The target, a LytTR family transcriptional regulator from Leuconostoc: MDIQIKIDKSIDEDNIMLTVKKMTPEYSKIIDQIQNISFKLIGLKDNQKYQLMNTQILKIFSVDKKVCAIREDKQAFWLSETLKELTVKLPNNFLRISHSEIVNADKIVSFELTFGGKLKIYLRSGEVTYSSRGYLQNIKEYFGI

The starting design, a 68-residue minibinder: MRRFRLTGEIVDEETGRVYDRFSVEGPASEIERRADREREERLAELPDAPDYLRDPKARYHIIYTPLN

Here is the predicted structure of the unmutated complex.
């Protein structure tokens, strides 16, 4: 199956076109899932737009007022939203851990309270990132601690 | 229910001396209580540890590891 995404800011409404030889119960379920998906994040890479899936995203961060999502395969995508907008828009597994960074908590391997009051976060990619102590409660709440 | 392993250290922050290390496992809702209890039990066996470490509200170095 070949999937193409065309992004055109001039259109009035988003649309999805499914072209099949025959409608099947399996395709009907896919349409229902698409209509019920709350996760709608589009990232830009090499002048092409990609739909980013919840389970693919490792983290989202801001540098020089630009916002970037990193996928688990380490590819980077530019986002049009601010971190503030994303904090409101994204599902609760996306945790704000600093002024400039959101992590996918489903990708956390472990986290550590250090003597300096920093929270050290180990991600599934092998990457390590740091959070201020003020964000510790958000992480604990997500995990039910 | 999400389960965790907590790994803690009993450490003199000024000298860096490590008196003991411990690990507990259990459900997320109980895991901090289990870690606190284990730490208290180990401190009771360490008469030479500085008194400030015996404060129930004292912070200690700890690693949280979710168990999938």
């Amino acid at each position: 199956m070949d999937i193409q995404i065309k992004i055109d800011k001039s259109i009035d409404e988003d649309n999805i076109m499914l072209t099949v030889k025959k409608m099947t119960p399996e395709y009907s379920k896919i349409i229902d899932q698409i209509q019920n998906i709350s996760f709608k994040l589009i990232g830009l890479k090499d002048n092409q737009k990609y739909q980013l899936m919840n389970t693919q995203i490792l983290k989202i961060f801001s540098v020089d007022k630009k916002v970037c999502a990193i996928r688990e395969d380490k590819q980077a995508f530019w986002l049009s939203e601010t971190l503030k907008e994303l904090t409101v828009k994204l599902p609760n597994n996306f945790l704000r851990i600093s002024h400039s960074e959101i992590v996918n908590a489903d990708k956390i391997v472990s986290f550590e309270l250090t003597f300096g009051g920093k929270l050290k976060i180990y991600l599934r990619s092998g990457e390590v990132t740091y959070s201020s102590r003020g964000y510790l409660q958000n992480i604990k709440e997500y995990f039910g601690i | 229910m999400r389960r965790f392993r907590l790994t803690g250290e009993i450490v003199d922050e000024e000298t860096g001396r490590v008196y003991d290390r411990f690990s507990v496992e259990g459900p997320a809702s109980e895991i901090e209580r289990r870690a606190d209890r284990e730490r208290e039990e180990r401190l009771a066996e360490l008469p030479d540890a500085p008194d400030y470490l015996r404060d129930p509200k004292a912070r200690y170095h700890i690693i949280y590891t979710p168990l999938n």

The site comprised a target strand (V109 to T114), the adjoining loop bearing F115, and a largely nonpolar patch around F143 and I145, flanked by K140. Every residue numbered above 100 here belongs to the target, and all others to the binder. The binder's third strand paired with the target strand through backbone hydrogen bonds from I62 to L113 and from Y64 to F111, while R2, F4, A28 and E32 gathered around the patch.

All structures and binding outcomes were computational estimates, and none was measured. Each variant was made from, and compared with, the best design so far, called the reference.

Calculations indicated that A28V+P66Q strongly disfavored complex formation. In the reference, loop residue A28 lay against I145, and P66 in the third strand against V109 and F143. The variant could not be placed reliably on the target. Crowding by valine or a polar glutamine among nonpolar neighbors could have been responsible.

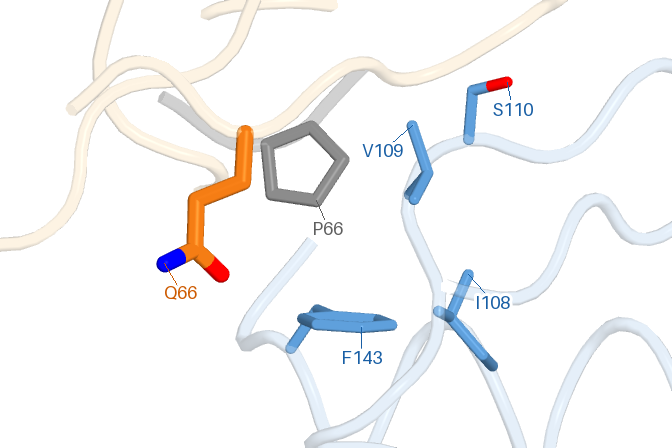
P66Q overlaid on the reference pose near I108, V109, S110 and F143, with the old side chain gray, the new one orange and target residues blue. Only one of the repeated predictions is pictured each time, with dashes for its possible hydrogen bonds; only those that persist from model to model count as bonds in the text.

Following R59I+H61R, the target was predicted to be bound about as well as by the reference, which was retained. Isoleucine at loop position 59 removed a positive charge near R133 but only grazed L113 and F115. In the third strand, R61 replaced histidine's hydrogen bond to E112 with a salt bridge, while T65 lost contact with S110. The apparently better charge pairing brought no net gain.

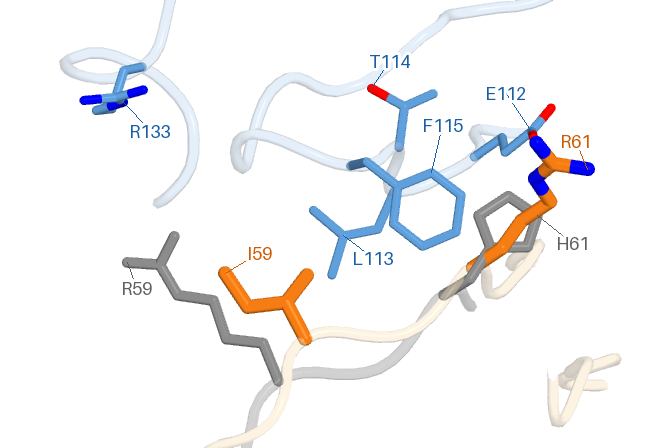
R59I+H61R with target residues E112, L113, T114, F115 and R133.

Benchmarked against the reference, E32K+Y64V ranked far lower for predicted binding. E32, in the first helix, had formed a salt bridge with K140, and Y64 had rested on F111, K140 and I145. No dependable model of the complex emerged, plausibly because lysine faced a like charge and valine left the ring's space unfilled.

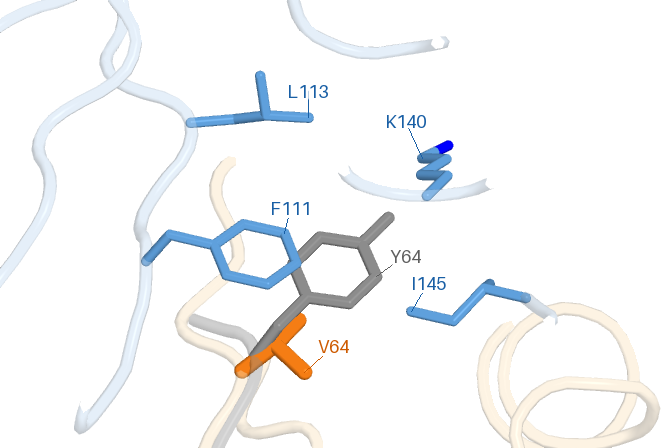
Y64V overlaid on the reference pose near target residues F111, L113, K140 and I145.

With A28V+Y64L in place, the binder was expected to underperform the reference by a wide margin. Both original residues had touched I145, and the variant's orientation was uncertain. Leucine may have been a poor substitute for a flat aromatic ring, although A28V, present in an earlier large loss, was equally suspect.

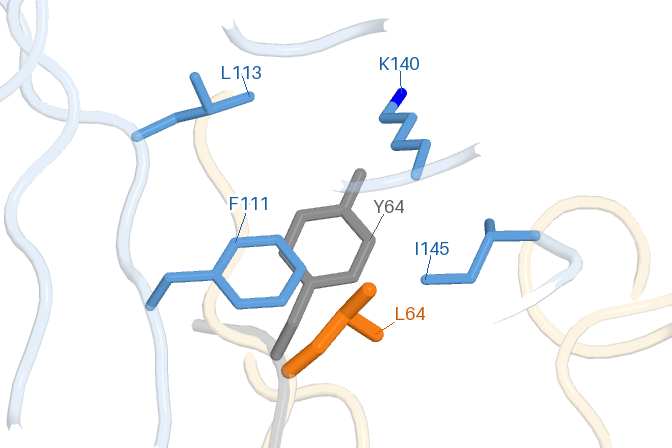
Y64L on the reference pose, with target residues F111, L113, K140 and I145.

R2Y+P66E on the binder sent computed binding sharply down relative to the reference. Loop residue R2 and P66 had both leaned on F143, and no convincing arrangement survived their replacement. A carboxylate beside that ring might be costly to desolvate, but its effect was not separated from tyrosine's.

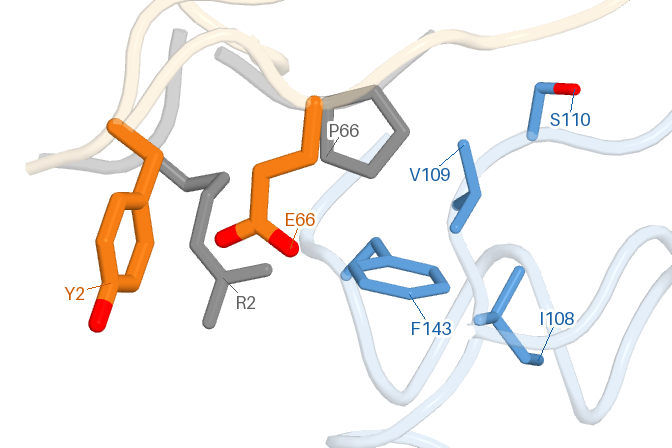
R2Y+P66E on the reference pose, with target residues I108, V109, S110 and F143.

By calculation, E32F+I62H strongly disfavored association. Phenylalanine could not preserve the salt bridge to K140, and histidine put a polar ring where I62 had met the nonpolar L113. Either might explain why the binder found no well-defined position.

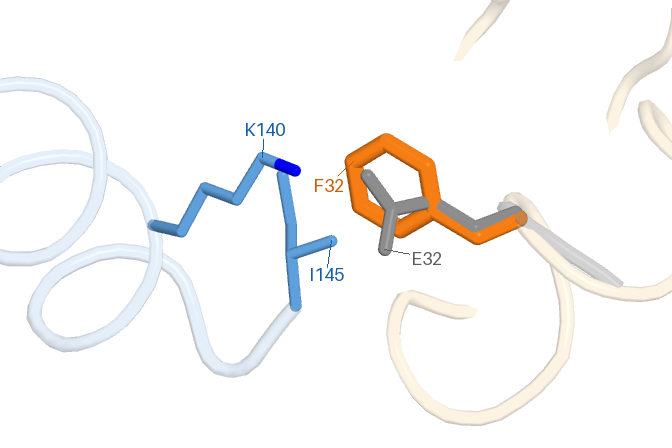
E32F on the reference pose, with target residues K140 and I145.

After E13L, the target was expected to be bound far less well than by the reference. Loop residue E13 had lain against F115, a seemingly suitable neighbor for leucine, yet the variant yielded no reliable complex. The contacts did not explain this result.

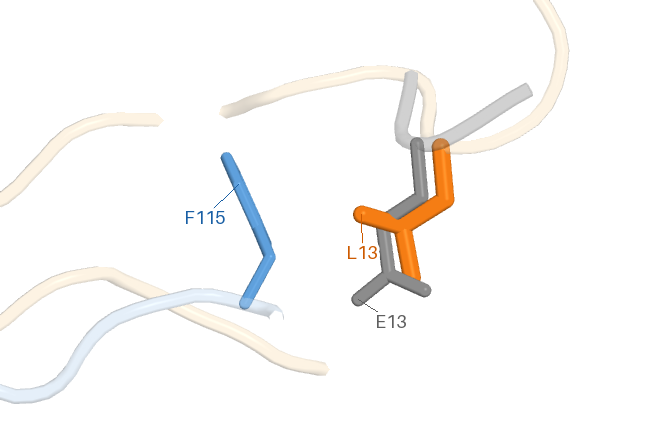
E13L on the reference pose, beside target residue F115.

Set against the reference, R2S+F4Y ranked far lower for modelled binding. F4, in the first strand, had covered F143 and I145, with R2 also against F143. The new geometry was unresolved, but serine's short reach or a tyrosine hydroxyl pressed into the nonpolar patch could account for the loss.

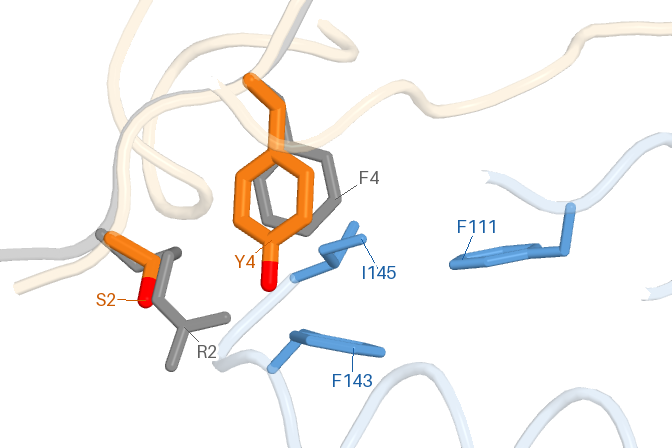
R2S+F4Y on the reference pose, with target residues F111, F143 and I145.

Carrying Y64D+P66N, the binder was predicted to fall far short of the reference. Two third-strand rings that had together covered V109, F111, F143 and I145 gave way to small polar groups, and no bound position could be assigned with confidence. Backbone pairing probably needed nonpolar packing alongside it.

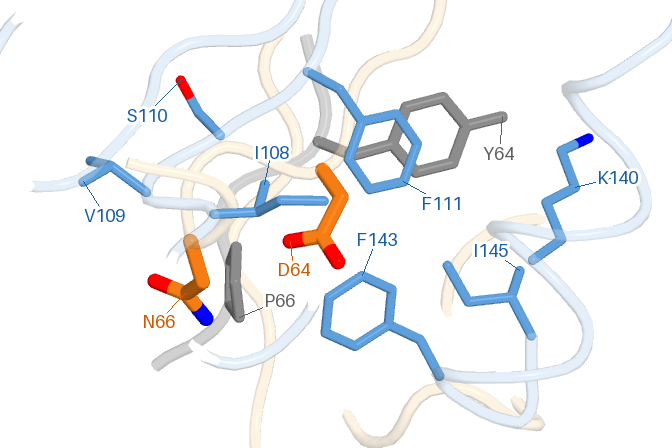
Y64D+P66N on the reference pose, with target residues including V109, F111, K140, F143 and I145.

I62V+Y64Q took predicted binding steeply down from the reference. Valine shortened the side chain facing L113, and glutamine removed the aromatic surface facing F111. The resulting model was too uncertain to interpret, though thinner hydrophobic packing was a likely cause.

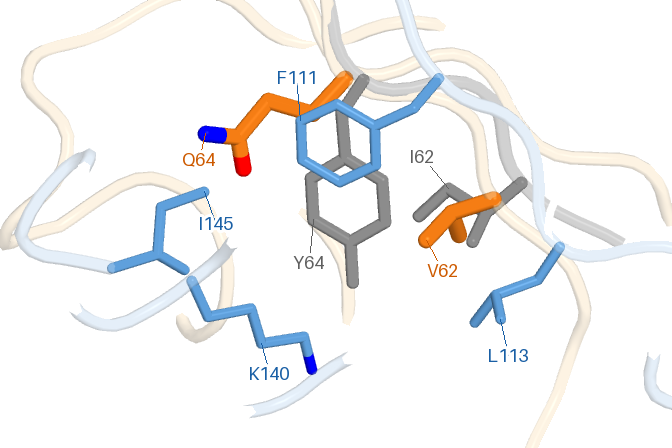
I62V+Y64Q on the reference pose, with target residues F111, L113, K140 and I145.

Calculations indicated that R59Y+P66L favored complex formation, and this variant became the reference. In place of an arginine close to R133, Y59 settled against L113 and F115 and hydrogen-bonded to the backbone of L113 and T114. L66, having the amide hydrogen that proline lacks, formed a backbone hydrogen bond with V109. Y64 gained a backbone hydrogen bond to S110, while packing of H61 on E112 and T65 on S110 was lost. Both loop anchoring and longer strand pairing may have contributed.

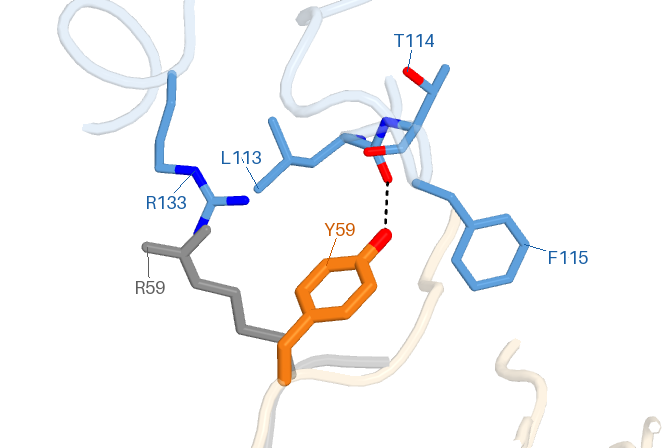
R59Y with target residues L113, T114, F115 and R133.

Following S29D, the target was predicted to be held about as well as by the new reference, and the change was not kept. Serine and aspartate at this loop position both merely brushed G144, suggesting a peripheral site with room for a charge.

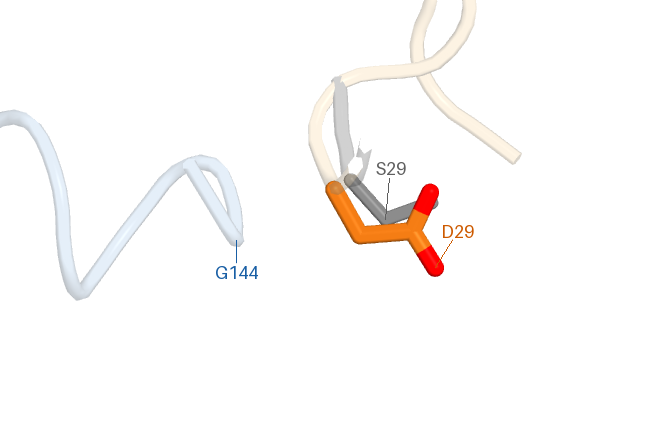
S29D beside target residue G144.

Compared with the reference, E9R+I31N ranked far lower for computed binding. E9, in the first strand, had made no persistent target contact, and I31, in the first helix, had only skimmed I145. These contacts did little to explain the absence of a credible complex, and the binder's own fold may have been disturbed.

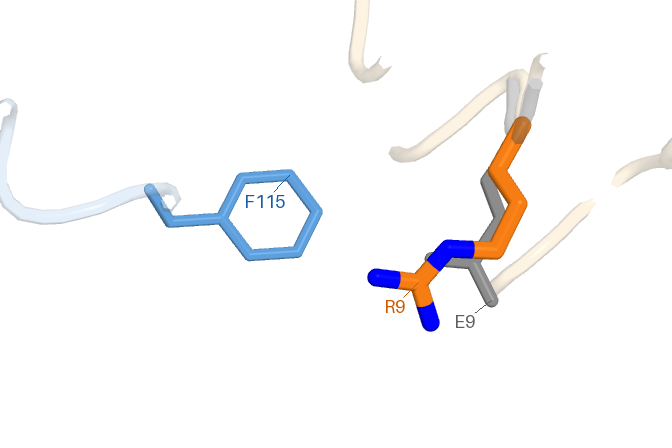
E9R on the reference pose, with target residue F115.

With Y59L+L66F in place, the binder greatly underperformed the reference in the predictions. L59 lay against R133 and lacked tyrosine's hydrogen bonds. F66 touched I108, V109 and F143 but lost the backbone bond to V109, and the bonds from H61 to E112 and Y64 to S110 also disappeared. Added nonpolar contact apparently could not offset the disrupted hydrogen bonding.

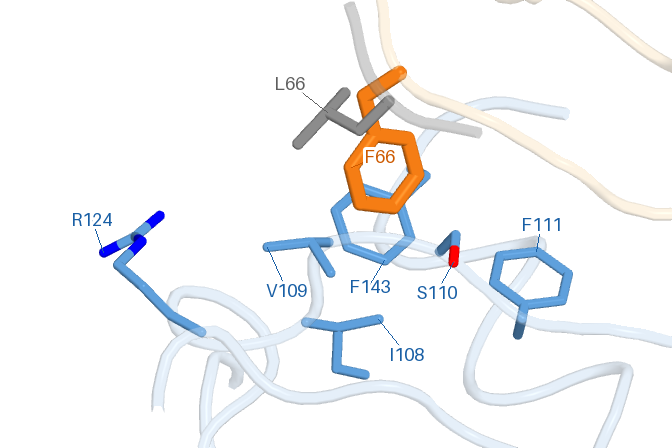
L66F with target residues including I108, V109, S110 and F143.

S29A+E32M left modelled binding far below that of the reference. A29 brushed G144 as serine had, whereas M32 gave up the salt bridge and packing with K140 and scarcely reached I145. Y64 also lost its bond to S110. Since position 29 had tolerated aspartate, removal of E32 was the likelier cause, though it was not isolated.

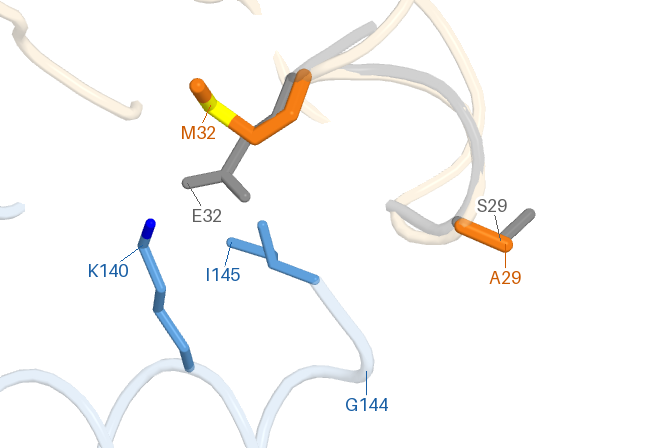
S29A+E32M with target residues K140, G144 and I145.

According to the calculations, Y64W favored association, and it was carried into the reference. Tryptophan kept the backbone bonds to S110 and F111 and the packing against F111. It traded tyrosine's hydrogen bond to K140 and contact with I145 for packing against L113, L136 and K140. Nearby, H61 gained contact with E112 and T114, and Y59 lost its bond to L113. The larger ring probably filled this hydrophobic space more fully, consistent with the losses in every variant bearing a smaller, nonaromatic residue here.

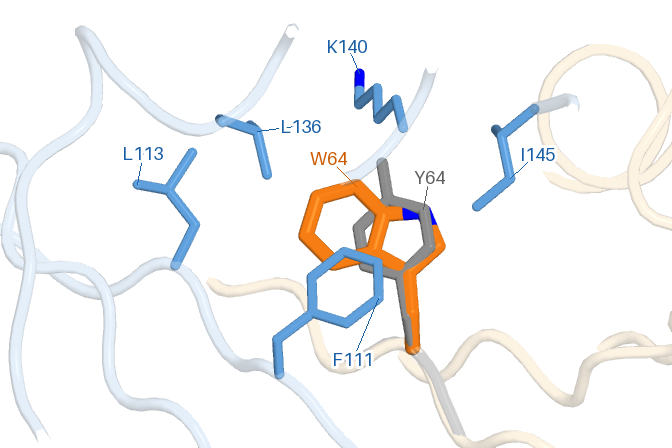
Y64W with target residues F111, L113, L136, K140 and I145.

After A35F+I63R, the target was expected to be bound better than by the reference, and both changes were kept. In the third strand, I63 had touched only E112, whereas R63 also lay against Y122 and hydrogen-bonded to S110. Contacts of V11 with F115 and I31 with I145 were lost, as was the H61 hydrogen bond to E112. Arginine's length and polar tip plausibly suited this polar face of the target strand. Position 35, in the first helix, made no lasting target contact before or after, but an indirect contribution remained possible.

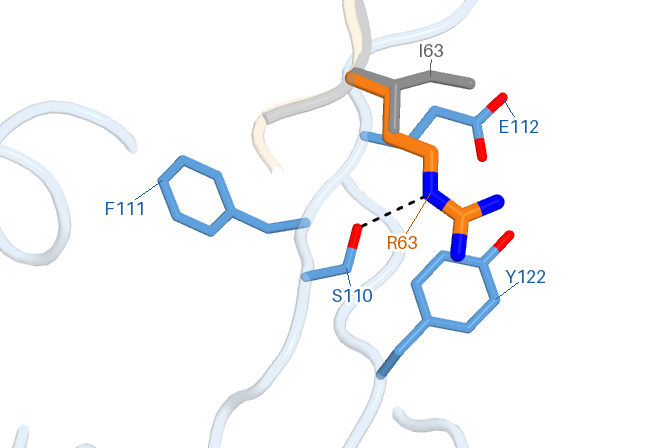
I63R with target residues S110, F111, E112 and Y122.

Benchmarked against that reference, F4L+R63Y ranked lower for predicted binding. L4 reached I145 but no longer F143, and Y63 kept only the contact with E112. Hydrogen bonds from R2 to the Y142 backbone and from W64 and T65 to S110 vanished, although L66 gained packing against I108, V109 and F143. Either change could have loosened the fit.

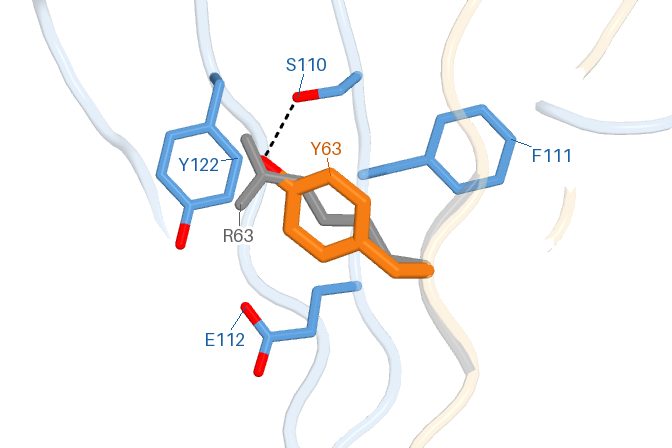
R63Y with target residues S110, F111, E112 and Y122.

With A28N+Y60M in place, the binder roughly matched the reference in computed binding, and neither change was adopted. Loop residue Y60 had contacted T114, F115, G117 and R133, whereas M60 only grazed L113. N28 exchanged alanine's contact with I145 for one with G144 and a hydrogen bond to the F143 backbone, and H61 picked up contact with T114. Gains may have balanced losses, or Y60 may have mattered less than its contacts suggested.

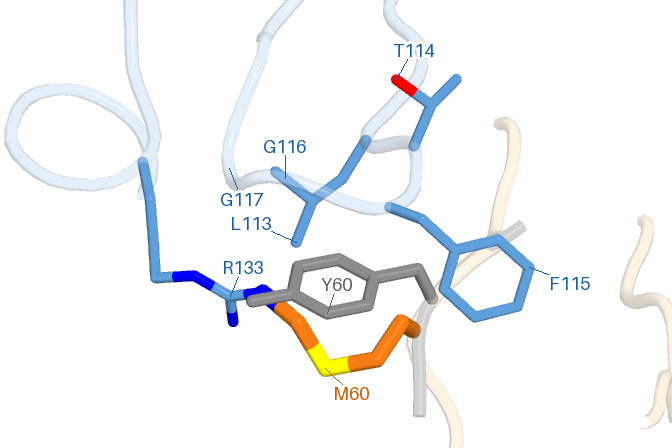
Y60M with target residues including L113, T114, F115, G117 and R133.

The best design overall carried A35F+R59Y+I63R+Y64W+L66 in place of P66. It ranked far above the starting design for predicted binding, and its interface was modelled with confidence.

Its sequence: MRRFRLTGEIVDEETGRVYDRFSVEGPASEIERRFDREREERLAELPDAPDYLRDPKAYYHIRWTLLN

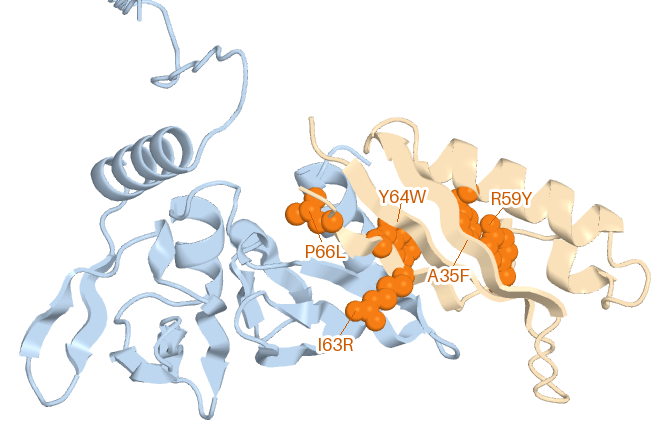
The final complex, with the target pale blue, the binder pale orange and side chains that differ from the start as orange spheres.

For this target, the predictions favored a binder strand, positions 61 to 66, whose backbone paired with V109, F111 and L113. Along it they preferred a large aromatic residue at 64, with tryptophan the only improvement shown by a single change. They also favored arginine at 63 facing S110, E112 and Y122, leucine at 66 and tyrosine at loop position 59, each introduced alongside another change. The leading designs all retained I62 in that strand, F4 against F143 and I145, R2 beside F143, and the acidic E32 opposite K140.

The predictions argued against leucine at 13 and, on the evidence of paired changes, against smaller or nonaromatic residues at 64, polar residues at 66, valine at 28 and loss of the charge at 32. Extra nonpolar contact around position 66 did not rescue variants that had lost hydrogen bonds along the paired strands.